# Designing a minibinder for a Lachnospiraceae DUF5721 family protein

Target sequence: MTSLTIADIKDFTGKLFLAEVFDNFLTTEAEFSTTFQVTLDGHLLEREKDCPDEYVRWKKIRPLAFQIIKGKQLPKSFHIVFKLAGENVPRTLQSMGVPFTEEDVAGLYLNIRYENHQIYCVTGCSLRTFSLDKSLEKEWDEVIKRFLRHHQIPFEEA

Starting binder: DDDDDFEDDFEALAEFWRDLLETIIREVRTDVFDDDEDGSIRIKVKDRDGNFSFELIATNTGGFFSYFYIANRADAPAEEIRFQ

Modelled complex:
Amino acid sequence: MTSLTIADIKDFTGKLFLAEVFDNFLTTEAEFSTTFQVTLDGHLLEREKDCPDEYVRWKKIRPLAFQIIKGKQLPKSFHIVFKLAGENVPRTLQSMGVPFTEEDVAGLYLNIRYENHQIYCVTGCSLRTFSLDKSLEKEWDEVIKRFLRHHQIPFEEA
Amino acid sequence: DDDDDFEDDFEALAEFWRDLLETIIREVRTDVFDDDEDGSIRIKVKDRDGNFSFELIATNTGGFFSYFYIANRADAPAEEIRFQ
Repeated sequence: MTSLTIADIKDFTGKLFLAEVFDNFLTTEAEFSTTFQVTLDGHLLEREKDCPDEYVRWKKIRPLAFQIIKGKQLPKSFHIVFKLAGENVPRTLQSMGVPFTEEDVAGLYLNIRYENHQIYCVTGCSLRTFSLDKSLEKEWDEVIKRFLRHHQIPFEEA
Repeated sequence: DDDDDFEDDFEALAEFWRDLLETIIREVRTDVFDDDEDGSIRIKVKDRDGNFSFELIATNTGGFFSYFYIANRADAPAEEIRFQ
């Protein structure tokens, strides 16, 4: 688990709400606090039989999120919980070199928090069973840092 | 039919909140569901002071988009609206 402070808030929010950078993440939930508090539950309740996604992709809700926040400066706060899509987990695990398989991993998460005029990217991972091995957690932190660098998103580590 | 039900229950909402609800429904209908994609999504909105809120559930089943919402005002009973 790590917390990364985003250096360029305006650039990041453009990439988050107006570009495709985060579009392939599943969105478990999102909350926006403007003059209103808007909460989106990303859990897809009655999915197509051949659709494996348990949560809606950011691509699908990004236009709605933009409508919620547009026409004003940034909201007072927001929190978005991204989850790595299931089709990407095996390749990501292979690149990490950890002793875990797809069956061991309940989720790989990226939390975006805007509060107090700062944006934080907070990583998280969840195993289906208890383990003292922190390798998945540490390698996921590195995957997220590489992701941000690849998209030219500058950040400071906690 | 659905226009009558929508207008009757929507009159219990403040004009501002009705416009916000309609905007959210339009965006969900347009962007969240592909043509034949089955699913539901839940959206809750409330003001910071707790004077007004709504919870919307939008569903796409067999290519038919439907929704319902429950709206609450501090000075009025809760209202439930269903559309198909």

Every structure and outcome here is computed, and none is measured.

## Leucine in place of Asp36, valine in place of Ile43

What follows from changing a binder loop and its first strand together?

The variant is predicted to bind worse and is dropped. Asp36 only grazes target Glu48, while Ile43 rests against target Leu40. The variant cannot be placed reliably, so contacts do not reveal which substitution is responsible.

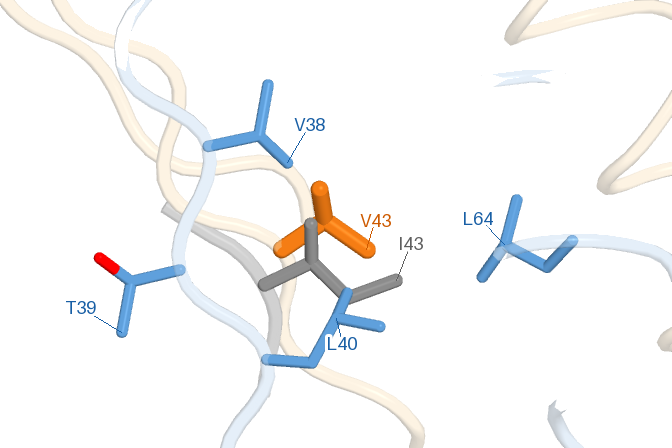
Valine (orange) in place of Ile43 (gray), with target Val38, Leu40 and Leu64 (blue). Each close-up shows one of several predicted models, with close polar atoms joined by dashes; the text goes by what most predictions agree on, which may be fewer bonds.

## Alanine in place of Gly39

Does one extra methyl group on the first strand matter?

It brings a predicted gain, and this variant becomes the working design. Glycine brushes target Glu46 and Arg47, whereas alanine brushes target Leu44 and Leu45, and binder Ile41 now meets target Leu40. Alanine's less flexible backbone may steady the strand.

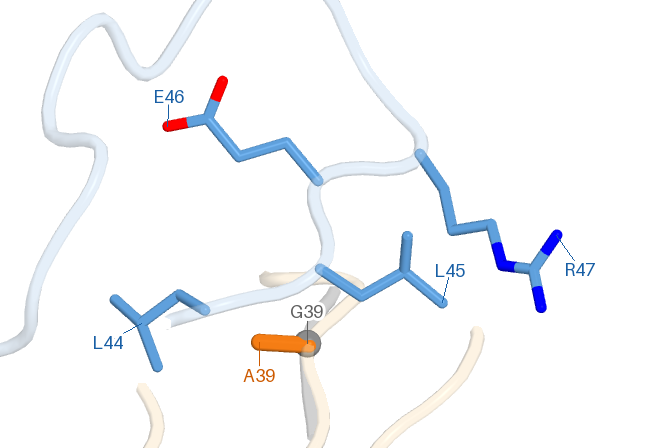
Alanine in place of Gly39, beside target Leu44 through Arg47.

## Valine in place of Ile43

How does this strand substitution fare alone?

It is predicted to be deleterious, so Ile43 stays. Both side chains contact target Leu40, but valine has one carbon fewer and may fill the space less completely.

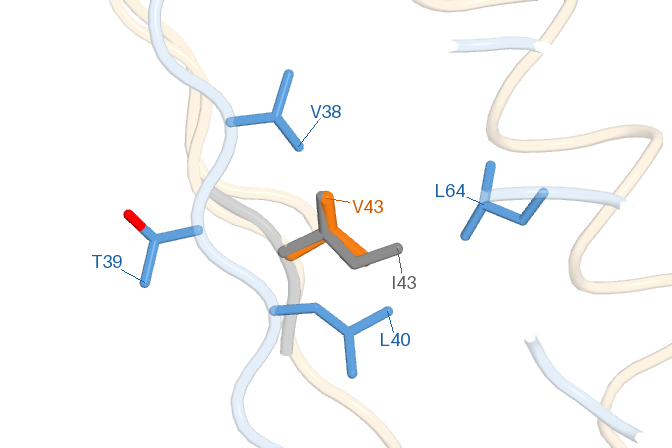
Valine in place of Ile43, near target Val38 and Leu40.

## Serine in place of Arg42, valine in place of Ile43, tyrosine in place of Asp47

What if the strand and the following loop both change?

The predicted loss is large, and the variant is discarded. Arg42 forms a backbone hydrogen bond and a salt bridge with target Asp41, while Asp47 skims target Thr35 and Phe36. Serine cannot supply that bridge, which may compound valine's cost, but no dependable complex emerges to show it.

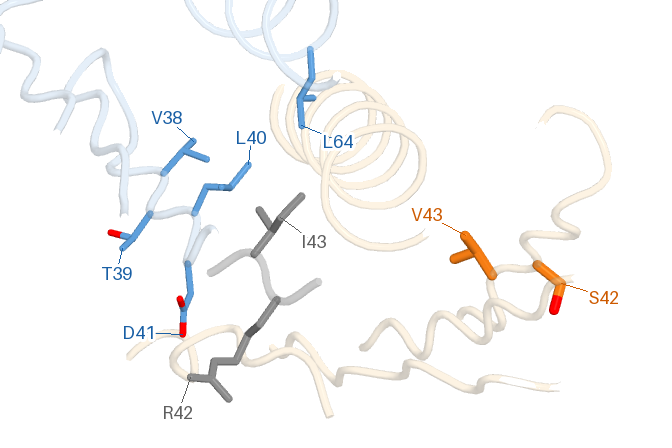
Serine in place of Arg42 and valine in place of Ile43, overlaid on the earlier pose beside target Leu40 and Asp41.

## Lysine in place of Asp31

What does a charge reversal on the binder's first helix do?

It yields a poorer predicted binder, so Asp31 remains. Either residue lies against target Pro63, but binder Ile41 loses target Leu40 as binder Arg48 gains target Ser33. A positive charge may be unwelcome near target Lys60.

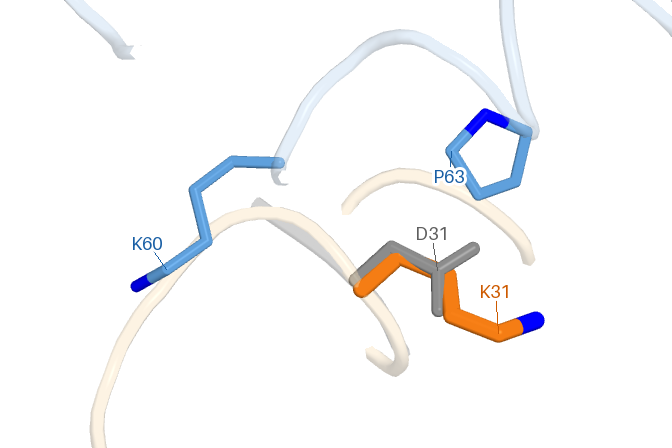
Lysine in place of Asp31, with target Lys60 and Pro63.

## Tryptophan in place of Asp34

How does an aromatic ring compare with an acid in this loop?

The variant is predicted to bind far worse and is set aside. Asp34 forms a salt bridge with target Lys60, which tryptophan cannot make. That is a plausible cause, although the variant's placement is uncertain.

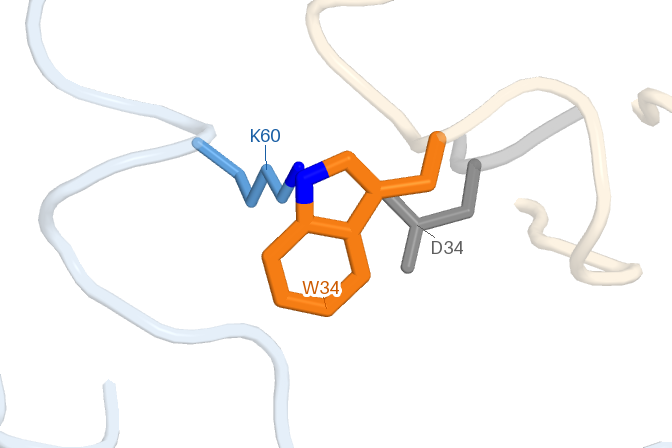
Tryptophan in place of Asp34, with target Lys60.

## Alanine in place of Trp17, histidine in place of Arg48

What comes of smaller side chains in the helix and the loop after the first strand?

A large predicted gain makes this the working design. Ala17 retains tryptophan's contact with target Phe36, and binder Leu13 joins it.

Arg48 hydrogen-bonds to the backbone of target Thr34 but holds its positive charge near target Lys76. His48 keeps that bond, adds another to the backbone of target Thr35, and nestles against target Ser33, Phe36 and Gln37. Mostly neutral histidine may ease repulsion, though the two substitutions' contributions cannot be separated.

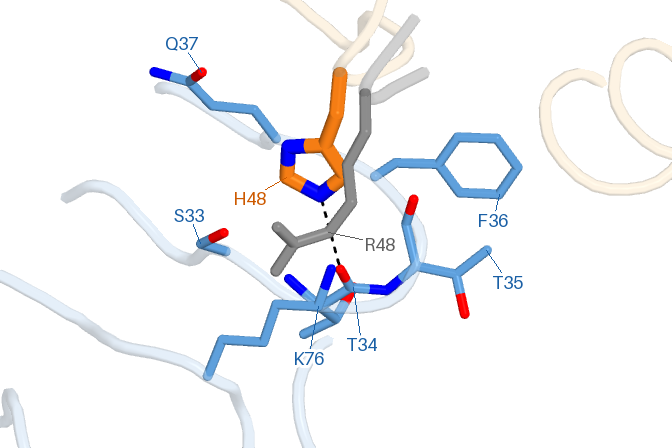
Histidine in place of Arg48, among target Ser33 through Gln37 and Lys76.

## Arginine in place of Ser40, leucine in place of Ile43

How does the first strand respond to this pair?

The variant is a far poorer predicted binder, and neither substitution is kept. Arg40 still touches target Leu45 but lacks serine's backbone hydrogen bond to it. Leu43 reaches target Leu64 as well as Leu40. The binder shifts: its Phe16 and Leu20 gain contacts, but Ala17 leaves target Phe36 and Glu27 leaves target Leu64 and Gln67.

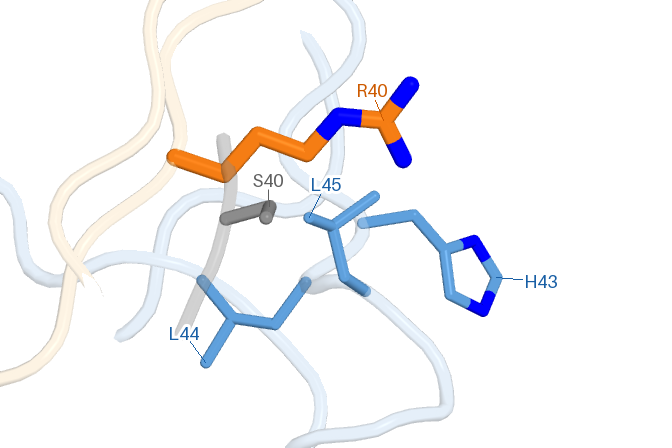
Arginine in place of Ser40 near target His43 through Leu45, with the earlier binder overlaid on the new pose.

## Leucine in place of Ala12, leucine in place of Asp31, glycine in place of Ala39

What happens when two helix leucines accompany a return to glycine?

The combination is predicted to be deleterious and is dropped. Position 12 makes no lasting contact either way. Leu31 extends from target Pro63 to Leu64 and Gln67, and Gly39 trades packing against target Leu44 for a hydrogen bond to target Glu48. Binder Val32 also gains contacts, but losses at binder Ala17, Ile24 and Glu27 may outweigh these additions.

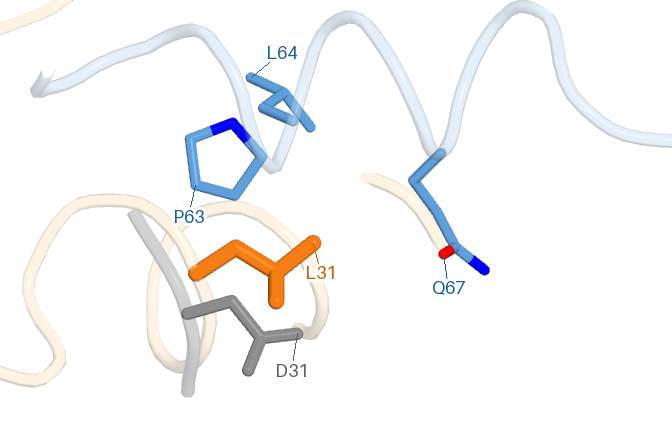
Leucine in place of Asp31 near target Pro63, Leu64 and Gln67, with the earlier binder overlaid on the new pose.

## Leucine in place of His48

How does a purely hydrophobic side chain do in this loop?

The result is a predicted loss, so His48 stays. Leucine only skims the target loop around Phe36 and cannot replace histidine's hydrogen bonds to target Thr34 and Thr35. Since leucine is uncharged, avoiding repulsion appears insufficient here.

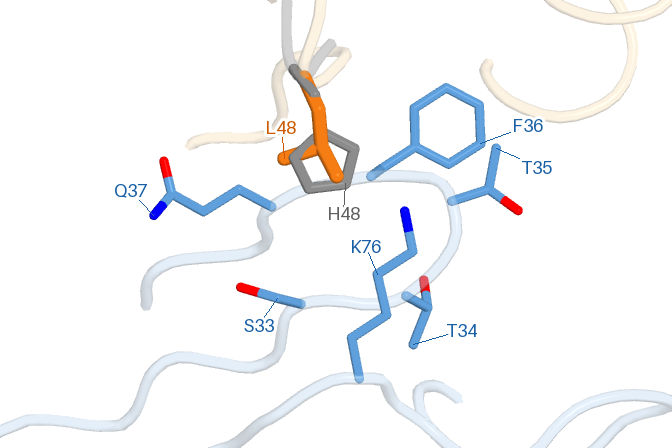
Leucine in place of His48, facing target Ser33 through Gln37 and Lys76.

## Aspartate in place of Phe16, asparagine in place of Asp49, arginine in place of Thr61

What results from altering charge in the helix, a loop and the second strand?

This variant is predicted to bind better and becomes the working design. Unlike threonine, Arg61 engages target Glu46, through a salt bridge and a hydrogen bond to its backbone. Asp16 preserves phenylalanine's contact with target Phe36, and position 49 still has no persistent partner. The bridge may explain the gain, but it is not tested alone.

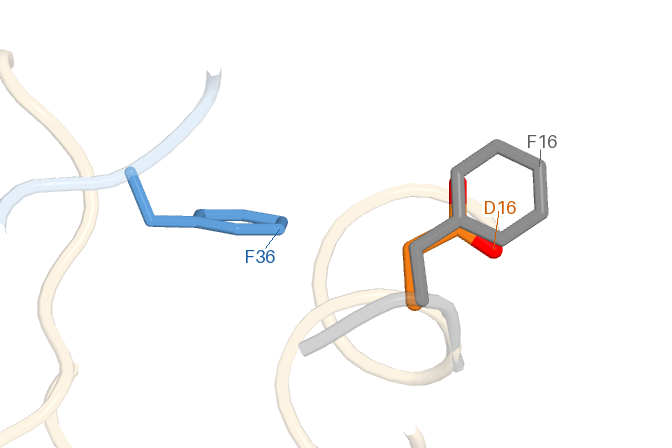
Aspartate in place of Phe16, beside target Phe36.

## Phenylalanine in place of Ile41, valine in place of Ile43, arginine in place of Lys46

Do three strand substitutions that preserve charge make a difference?

Together they are predicted to be roughly neutral, and the working design stands. Position 41 moves from target Leu40 and Val56 to target Ile61 and Leu64. Val43 keeps target Leu40, and Arg46 adds packing to its backbone bond with target Gln37. Binder Ser40 and Arg61 each lose a contact, so gains and losses may cancel.

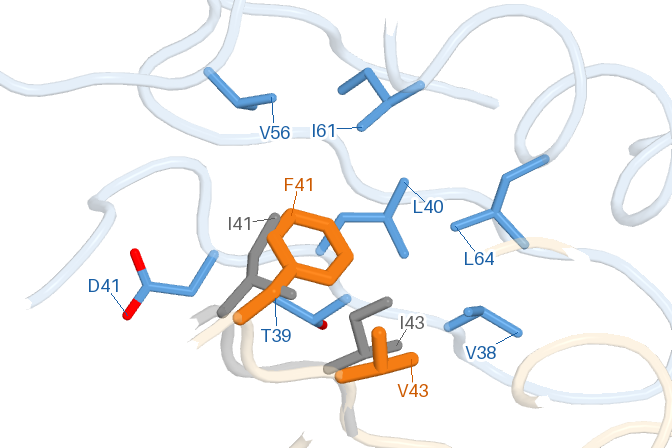
Phenylalanine in place of Ile41 and valine in place of Ile43, near target Leu40, Val56, Ile61 and Leu64.

## Serine in place of Thr23, tryptophan in place of Asp34

Does the loop tryptophan behave differently alongside a small helix change?

The predicted loss is again large, and both are rejected. Position 23 grazes target Gln67 either way. Trp34 forfeits the bridge to target Lys60 without finding a stable partner, and binder residues 39 to 41 lose contacts. New helix contacts apparently do not compensate.

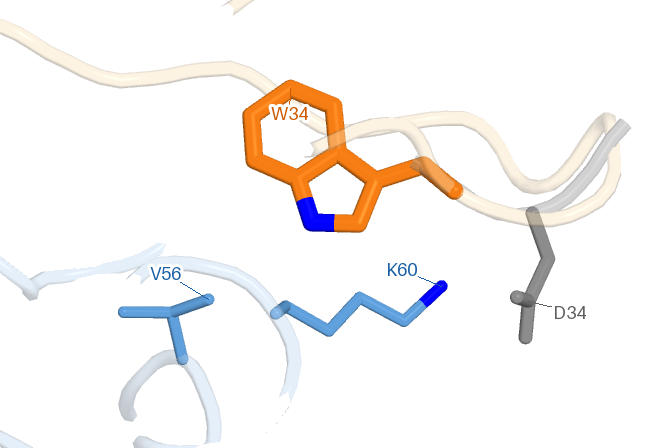
Tryptophan in place of Asp34, with target Val56 and Lys60.

## Methionine in place of Asp31, proline in place of Asp36, valine in place of Ile57

What if two acids are removed and a second-strand side chain is shortened?

The variant is predicted to bind far worse and is not kept. Of the original residues, only Asp31 consistently touches the target, at Pro63. Without a reliable model of the new complex, the cause stays unresolved.

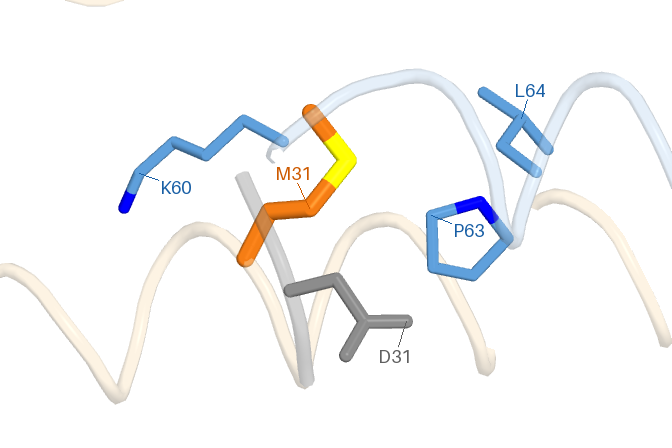
Methionine in place of Asp31, near target Lys60, Pro63 and Leu64.

## Glycine in place of Ala17, lysine in place of Glu27, asparagine in place of Asp38

How do two helix substitutions combine with a loop amide?

They make a poorer predicted binder, leaving the working design unchanged. Gly17 nearly loses target Phe36, while Lys27 adds target Pro63 to its contacts. Asn38 removes a like-charge pairing with target Glu48 and still hydrogen-bonds to it, though no longer backbone to backbone. Binder His48 and Phe52 lose contacts around target Phe36, which may matter more than those gained by binder Leu20 and Asp47.

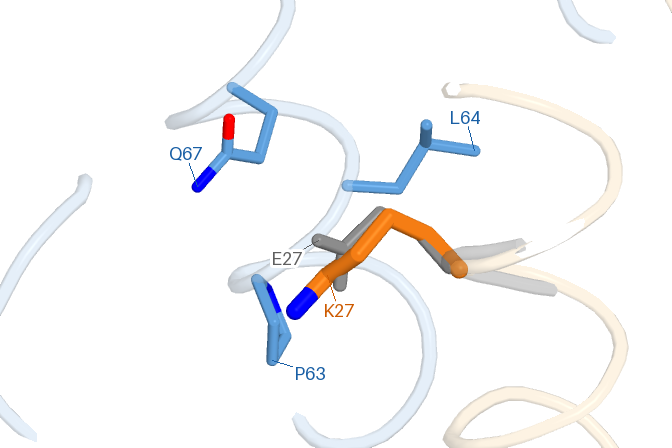
Lysine in place of Glu27, with target Pro63, Leu64 and Gln67.

## Methionine in place of Asp31

What does this helix methionine do by itself?

It is predicted to be strongly deleterious, so Asp31 is retained. Methionine keeps target Pro63 and also presses against target Lys60, whose salt bridge switches from binder Asp34 to Asp35. Binder Ala39 loses target Leu44, and binder Ser40 loses its backbone pairing with target Leu45. As with lysine and leucine, a short acid may simply suit this spot better than the replacement.

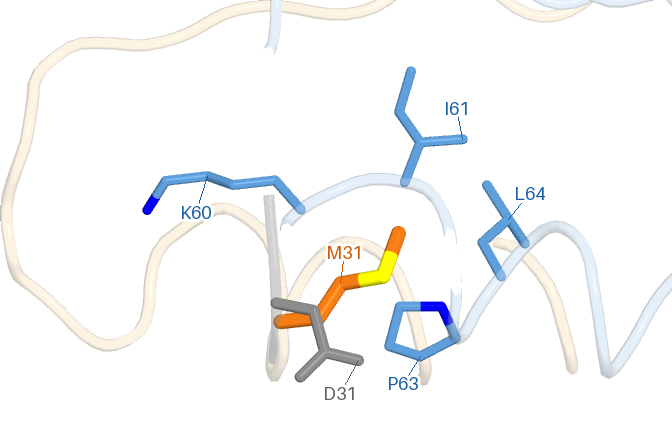
Methionine in place of Asp31, beside target Lys60, Ile61, Pro63 and Leu64.

## The final design and what the target wants

The best design is a far better predicted binder than the start, with a confidently modelled interface. It carries the new residues Asp16, Ala17, Ala39, His48, Asn49 and Arg61.

Final sequence: DDDDDFEDDFEALAEDARDLLETIIREVRTDVFDDDEDASIRIKVKDHNGNFSFELIATNRGGFFSYFYIANRADAPAEEIRFQ

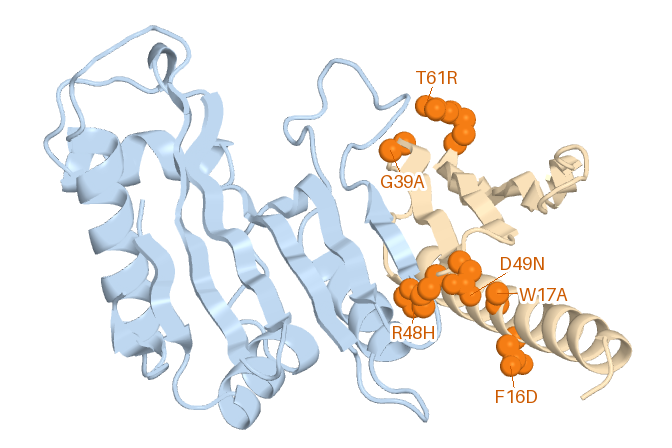
The final complex, with the target pale blue, the binder pale orange and substituted side chains as orange spheres.

The predictions favor a binder whose backbone at positions 38, 40, 42, 44 and 46 pairs with target Glu48, Leu45, Asp41, Thr39 and Gln37, respectively. Along this stretch, they prefer alanine to glycine at 39 and isoleucine to valine at 43. Binder positions 13, 16, 17, 45 and 52 surround target Phe36, with no apparent need for an aromatic ring at 16 or 17, while position 48 favors a hydrogen-bonding histidine.

Binder Ile24, Glu27 and Asp31 cover the target helix, and complementary charges pair binder Asp34 with target Lys60 and binder Arg61 with target Glu46. The predictions discourage bulky replacements for the acids at 31 and 34, as well as extra packing that comes at the expense of backbone pairing.